Scientist: The target is small ribosomal subunit protein bS6 from Lactobacillus acetotolerans: MATTKYEITYIIKPDVDEESKKAIVDKYDKVIADNDGTMVESKDWGKRHFAYEIDKYREGVYHIMTFTADNVKAVNEFDRLSKIDNAVLRSMTVKLDK

The starting nanobody, numbered sequentially along its chain, is: QVQLQESGGGLVQPGGSLRLSCTASESFDNFLLMGWYRQISGKERELVARINFVFDLPDYSDSVKGRFTITRDNTKNTVYLQMNSLKRGDTAVYYCNAIYMDDGKQHHIWGQGTQVTVSS

Here is the predicted structure of the unmutated complex.
Amino acid sequence: MATTKYEITYIIKPDVDEESKKAIVDKYDKVIADNDGTMVESKDWGKRHFAYEIDKYREGVYHIMTFTADNVKAVNEFDRLSKIDNAVLRSMTVKLDK
Amino acid sequence: QVQLQESGGGLVQPGGSLRLSCTASESFDNFLLMGWYRQISGKERELVARINFVFDLPDYSDSVKGRFTITRDNTKNTVYLQMNSLKRGDTAVYYCNAIYMDDGKQHHIWGQGTQVTVSS
């Protein structure tokens, strides 16, 4: 009841190699776990082409984390870290469920 | 206050097709997610398909992948669910759902539901 389901979608630059992509995904999975989040699903959605350029890129690798949490600590820490991460083009957080 | 109007349900044979429509009373400018859930009799609502409007990213439940396609028409404020290769197990009430931003706050809204019945 106090537990909220969140979904974070983030886009990794397309020129990041597979090993580095995995490290980035593992990093943010750990950020959620270390900040009171309980991961439900962390899924690679693959490389997708954008309708418009984002920072001179026309495509990126989409990753989606779905997790539950009782507070906003995980969301806030992800937001802080992803904003300074050169490998992350964009992110979006949505609160799912009522 | 945003409202959702659903249409397109009905009775269809196994293997048949239907297209559901859901029209929002306002433009999609502040929408985040929009799509369809269904409630099979005796079960909880479950996700069928949705679009992330920020990234134009569709998501499908495993049970409908390859058979259902969600699309949108921004000029008509409408999303469509094309349901192909329908099975008896797809019989349910289908609900349109949207999550949108208004005045810095996230809002959830549901349509009234439309019955889809797959029977010979």

Where do they meet?

Colleague: Mainly on the target's strands. All structures and binding effects here are computed, not measured. In CDR2, the binder's Arg50 forms a salt bridge with target Glu7, while Phe55 rests against target Thr9, Ile11, Tyr62 and Met92. CDR1 touches target Val94, and CDR3 reaches Val94 through Asp97.

Scientist: Assess whether Arg50Asn + Asn52Asp + Asp59Lys damages binding.

Colleague: It does; predicted binding suffers badly. These CDR2 mutations remove the arginine that pairs with target Glu7, add an acid near Thr9 and Met92, and reverse the charge against Trp45. No reliable pose emerges, so blaming the lost bridge is only an inference. The start remains the working design.

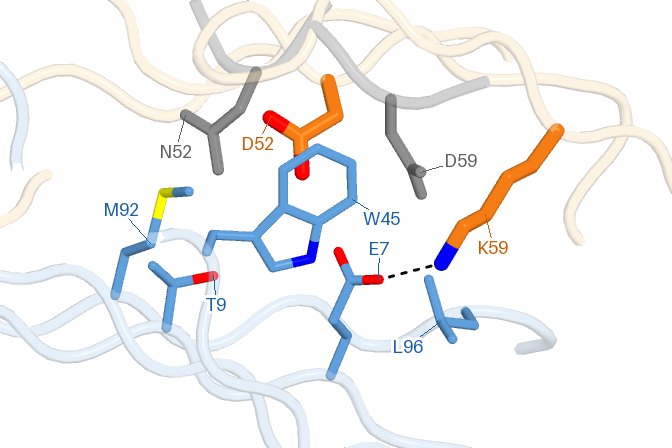
Asn52Asp and Asp59Lys near target Thr9, Trp45 and Met92, with old side chains gray, new ones orange and target residues blue. Dashes in these pictures mark polar contacts in a single prediction; the text counts only contacts that most of the models share.

Scientist: Does Leu32Tyr + Leu33Lys + Pro58Asn disrupt association?

Colleague: Yes, severely, in the prediction. The binder's Leu33, in CDR1, lies against target Val94, while Leu32 and Pro58 only graze Val94 and Trp45. A charged lysine may suit that greasy spot poorly, but the mutant's placement is uncertain. It is dropped.

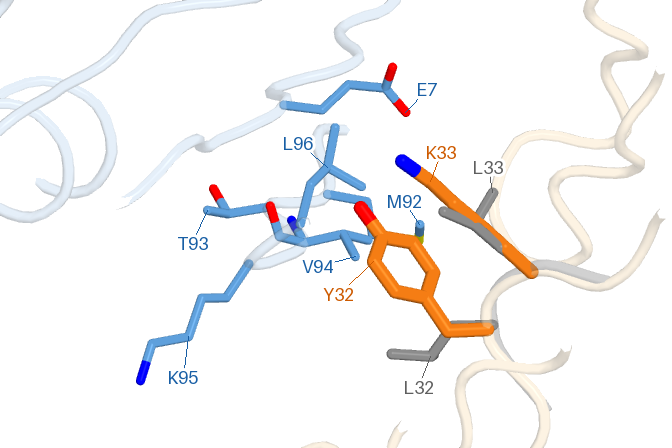
Leu32Tyr and Leu33Lys, laid onto the earlier pose, near target Glu7, Met92 and Val94.

Scientist: Does Phe55His + Gln106Met + His108Arg strengthen or weaken the complex?

Colleague: It is predicted to weaken it, and leaves no dependable pose. The binder's Phe55 becomes more polar, and CDR3 loses Gln106 and His108, both hydrogen-bonded to the backbone of target Lys95. Either change could matter, and the start stays.

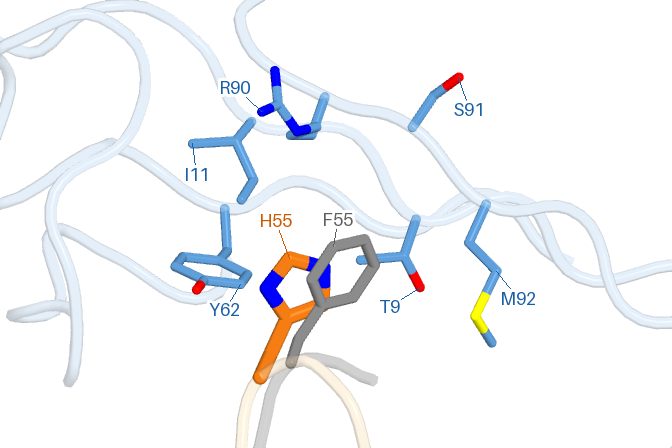
Phe55His, laid onto the earlier pose, near target Thr9, Ile11, Tyr62 and Met92.

Scientist: Real talk, is Leu32Val + Leu33Gly + Asp59Glu bad news?

Colleague: Yes, expected binding falls sharply. Both CDR1 leucines shrink, probably uncovering target Val94, and the acid against target Trp45 lengthens. Without a trustworthy pose, I can't apportion the loss. None is kept.

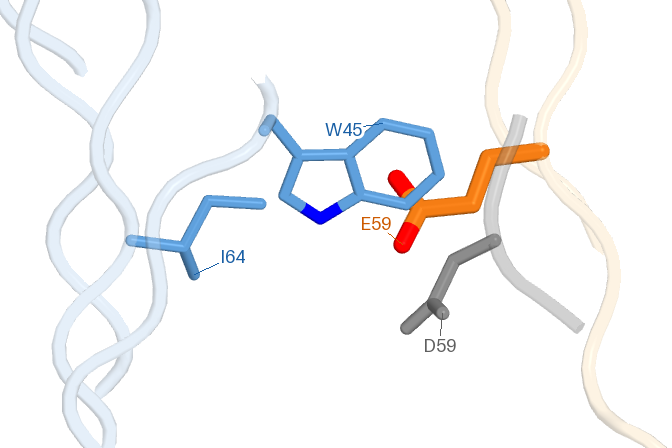
Asp59Glu near target Trp45 and Ile64.

Scientist: Is binding enhanced by Pro58Leu?

Colleague: Yes, predicted binding is greatly enhanced, and this becomes the working design. Both side chains merely brush target Trp45, so contacts don't explain it. Proline restricts the backbone, and replacing it may let CDR2 settle more comfortably.

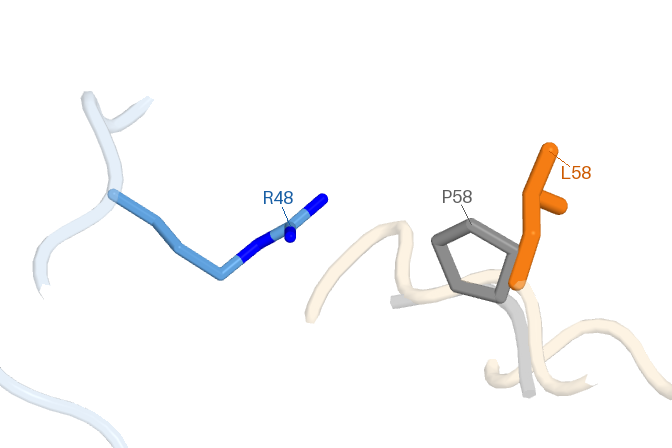
Pro58Leu with target Arg48.

Scientist: Assess whether Phe55Gln + Leu57His + Asp59Leu damages binding.

Colleague: It does; modelled binding suffers heavily, with no convincing pose. The binder loses its ring over target Ile11, Tyr62 and Met92, its leucine against Arg48 and Tyr62, and its aspartate at Trp45. Polar replacements at 55 and 57 plausibly cover that surface poorly. The working design stands.

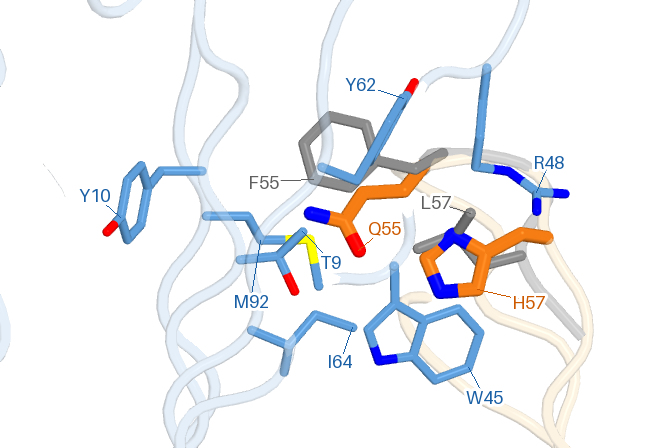
Phe55Gln and Leu57His, laid onto the earlier pose, near target Arg48, Tyr62 and Met92.

Scientist: Does Leu32Ile + Leu57Val + His108Tyr disrupt association?

Colleague: Yes, predicted association is badly disrupted, so the mutant is discarded. Yet the binder's Ile32 packs against target Met92, and Tyr108 keeps the hydrogen bond to target Lys95. The shorter Val57 holds target Tyr62 but loses Arg48. That may contribute, though the contacts hardly explain so large a drop.

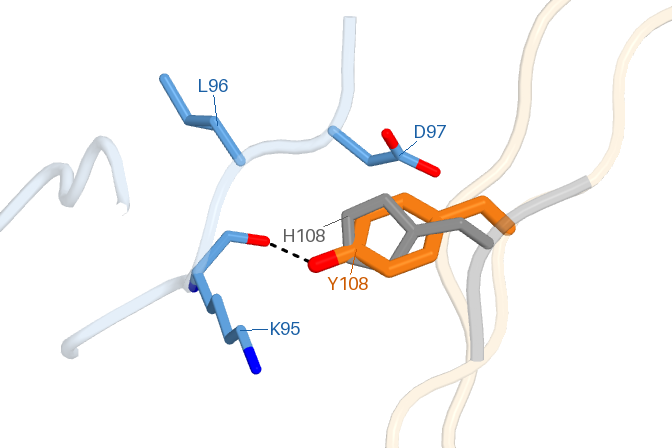
His108Tyr beside target Lys95, Leu96 and Asp97.

Scientist: Does Met34Val + Phe55Tyr + His108Asn strengthen or weaken the complex?

Colleague: Neither, by prediction, so it isn't adopted. Binder position 34, in CDR1, makes no lasting contact either way. Tyr55 keeps most of phenylalanine's partners, losing target Arg90, while Asn108 gives up the bond to target Lys95 and rests on Asp97. These seem tolerable, unless their effects cancel.

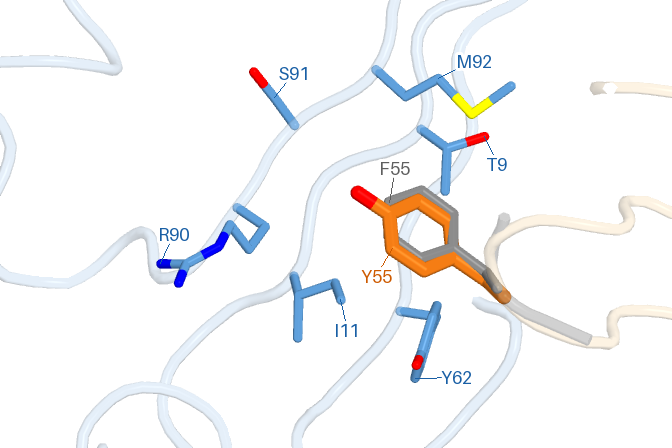
Phe55Tyr near target Thr9, Ile11, Tyr62 and Met92.

Scientist: Real talk, is Phe53Met + Met101Glu + His108Asn bad news?

Colleague: No, good news: predicted binding rises, giving a new working design. Binder positions 53 in CDR2 and 101 in CDR3 make no steady contact, and Asn108 only skims the target where histidine made a hydrogen bond. Elsewhere, the binder's Leu32 gains packing on target Val94 and Ile99 on Leu96, while Gln106 trades packing on Lys95 for a bond to the Thr93 backbone. The loops may sit better, but no single mutation earns the credit.

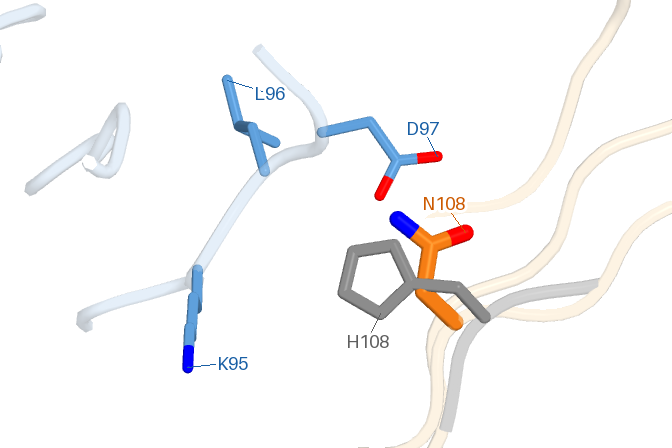
His108Asn beside target Lys95, Leu96 and Asp97.

Scientist: Is binding enhanced by Arg50Gln?

Colleague: No, computed binding is diminished, and the arginine stays. Shorter, neutral glutamine scarcely reaches target Glu7, and the salt bridge disappears. Since this mutation stands alone, it is direct support for a long, positive side chain here.

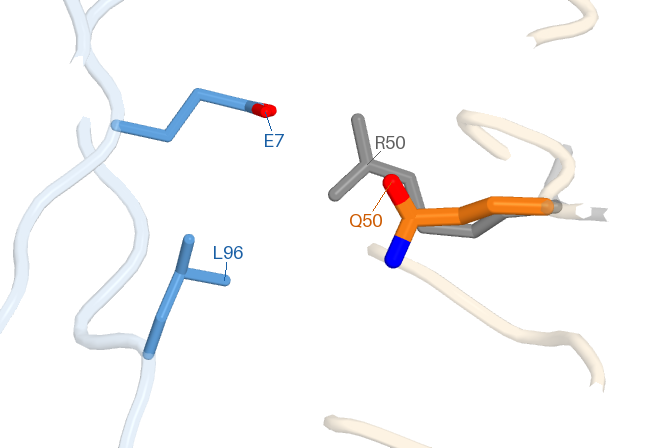
Arg50Gln near target Glu7 and Leu96.

Scientist: Assess whether Arg50Trp + Asp59Trp + Asn108Arg damages binding.

Colleague: It does; predicted binding drops steeply, and no pose is credible. Tryptophan cannot replace the charge pairing with target Glu7, another may crowd target Trp45, and the new arginine could repel target Lys95. The mutant is set aside.

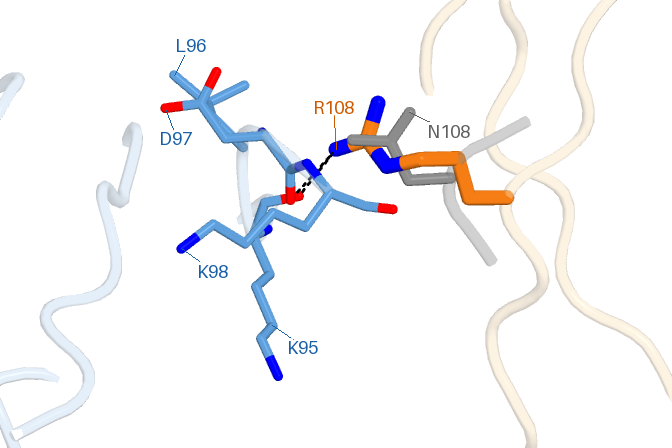
Asn108Arg near target Lys95, Leu96 and Asp97.

Scientist: Does Asp102Glu + Asp103Gly + Lys105Glu disrupt association?

Colleague: No, predicted association is essentially unaffected. These CDR3 positions have no sustained target contact before or after, which probably explains their tolerance of altered charge. The working design is unchanged.

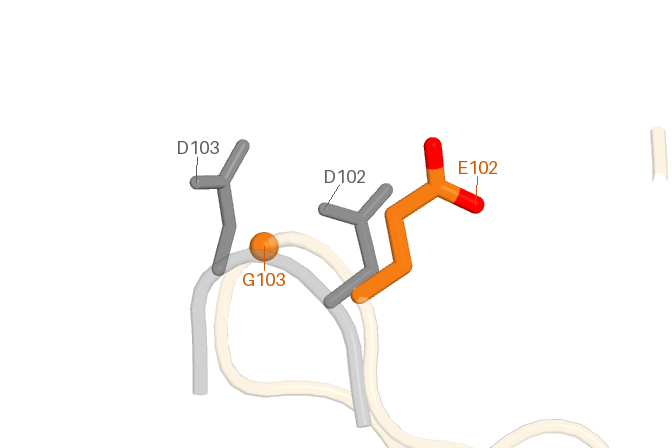
Asp102Glu and Asp103Gly, with no target residue close enough to draw.

Scientist: Does Leu33Tyr + Phe55Tyr + Asp103Ser strengthen or weaken the complex?

Colleague: It strengthens the modelled complex and becomes the working design. The binder's Tyr33 keeps leucine's contact with target Val94, extends to Leu96 and hydrogen-bonds to Glu7. A ring tipped with a hydroxyl suits a greasy patch bordering an acid. Tyr55 keeps the same partners and Ser103 makes no steady contact, so Tyr33 is the likeliest contributor, though it isn't tested alone.

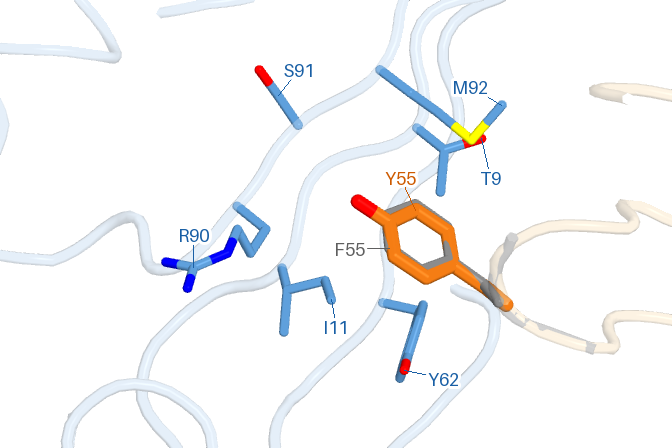
Phe55Tyr near target Thr9, Ile11, Tyr62 and Met92.

Scientist: Real talk, is Tyr33Phe + Arg50Leu + Asn52Tyr bad news?

Colleague: Yes, expected binding suffers greatly, and the mutant is rejected. It removes both the hydroxyl and the positive charge that engage target Glu7, and adds bulk where the binder's Asn52 meets target Met92. A stranded acid or crowding could be responsible, but the pose is too uncertain to tell.

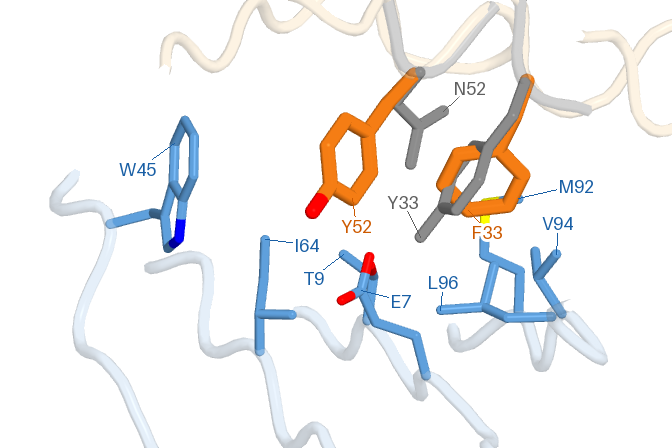
Tyr33Phe and Asn52Tyr, laid onto the earlier pose, near target Glu7, Met92 and Val94.

Scientist: Is binding enhanced by Leu58Phe?

Colleague: No, predicted binding is essentially unaltered, so leucine stays. Phenylalanine also just grazes target Trp45. That fits the idea that losing proline matters more than extra bulk here.

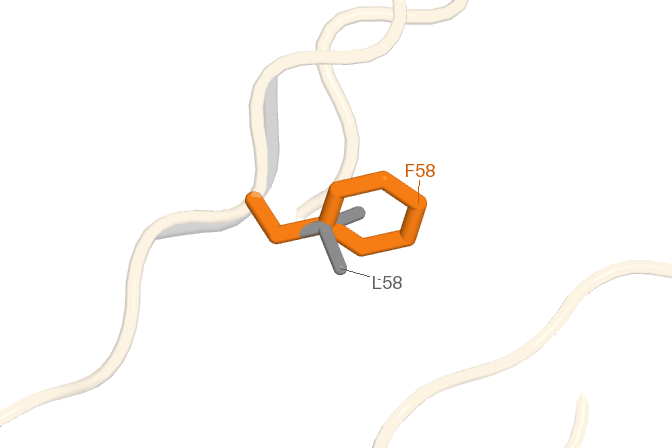
Leu58Phe, with no target residue close enough to draw.

Scientist: Assess whether Tyr33Gly + Tyr55Trp + Ile99Thr damages binding.

Colleague: It does; predicted binding is far poorer, without a reliable pose. Glycine strips away the binder's ring against target Glu7, Val94 and Leu96, threonine offers Val94 less hydrophobic surface, and tryptophan may be too large beside target Tyr62. None is carried forward.

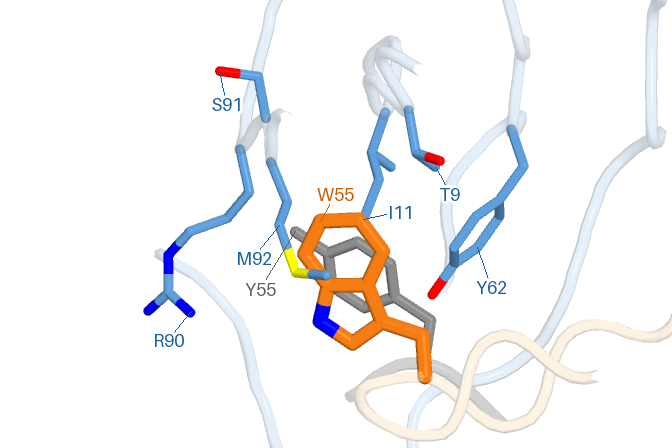
Tyr55Trp near target Thr9, Ile11, Tyr62 and Met92.

Scientist: Which design comes out best?

Colleague: The one carrying Leu33Tyr + Phe53Met + Phe55Tyr + Pro58Leu + Met101Glu + Asp103Ser + His108Asn. Its modelled interface is confident, and its predicted binding is far better than the start's: QVQLQESGGGLVQPGGSLRLSCTASESFDNFLYMGWYRQISGKERELVARINMVYDLLDYSDSVKGRFTITRDNTKNTVYLQMNSLKRGDTAVYYCNAIYEDSGKQHNIWGQGTQVTVSS

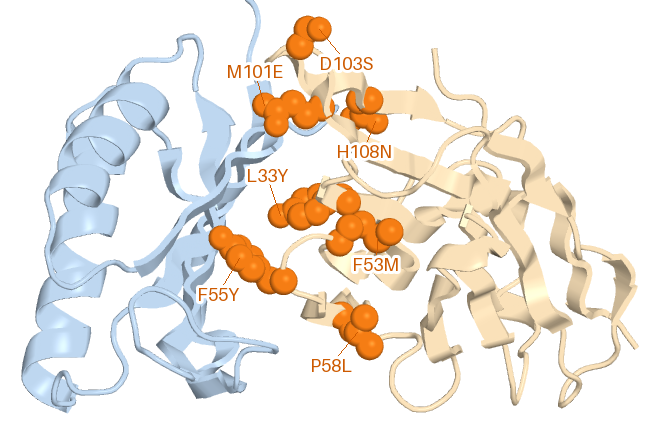
The final complex, with the target pale blue, the binder pale orange and side chains that differ from the start as orange spheres.

Scientist: So what does this target want from a binder?

Colleague: The predictions favor meeting target Glu7 with arginine at binder position 50 and tyrosine at 33, which also covers target Val94 and Leu96. They favor phenylalanine or tyrosine at 55, over target Thr9, Ile11, Tyr62 and Met92, and leucine or phenylalanine over proline at 58. The best design also keeps Leu57 against target Arg48 and Tyr62, Asp59 against Trp45, Leu32 and Ile99 against Val94, and Gln106 bonded to the target's backbone. Binder positions 102, 103 and 105 appear permissive.

They disfavor removing Arg50. Mutants with glycine or lysine at 33, histidine, glutamine or tryptophan at 55, or replacements at 57 or 59 also fare poorly, but those mutations always come with others, so the warnings are less certain.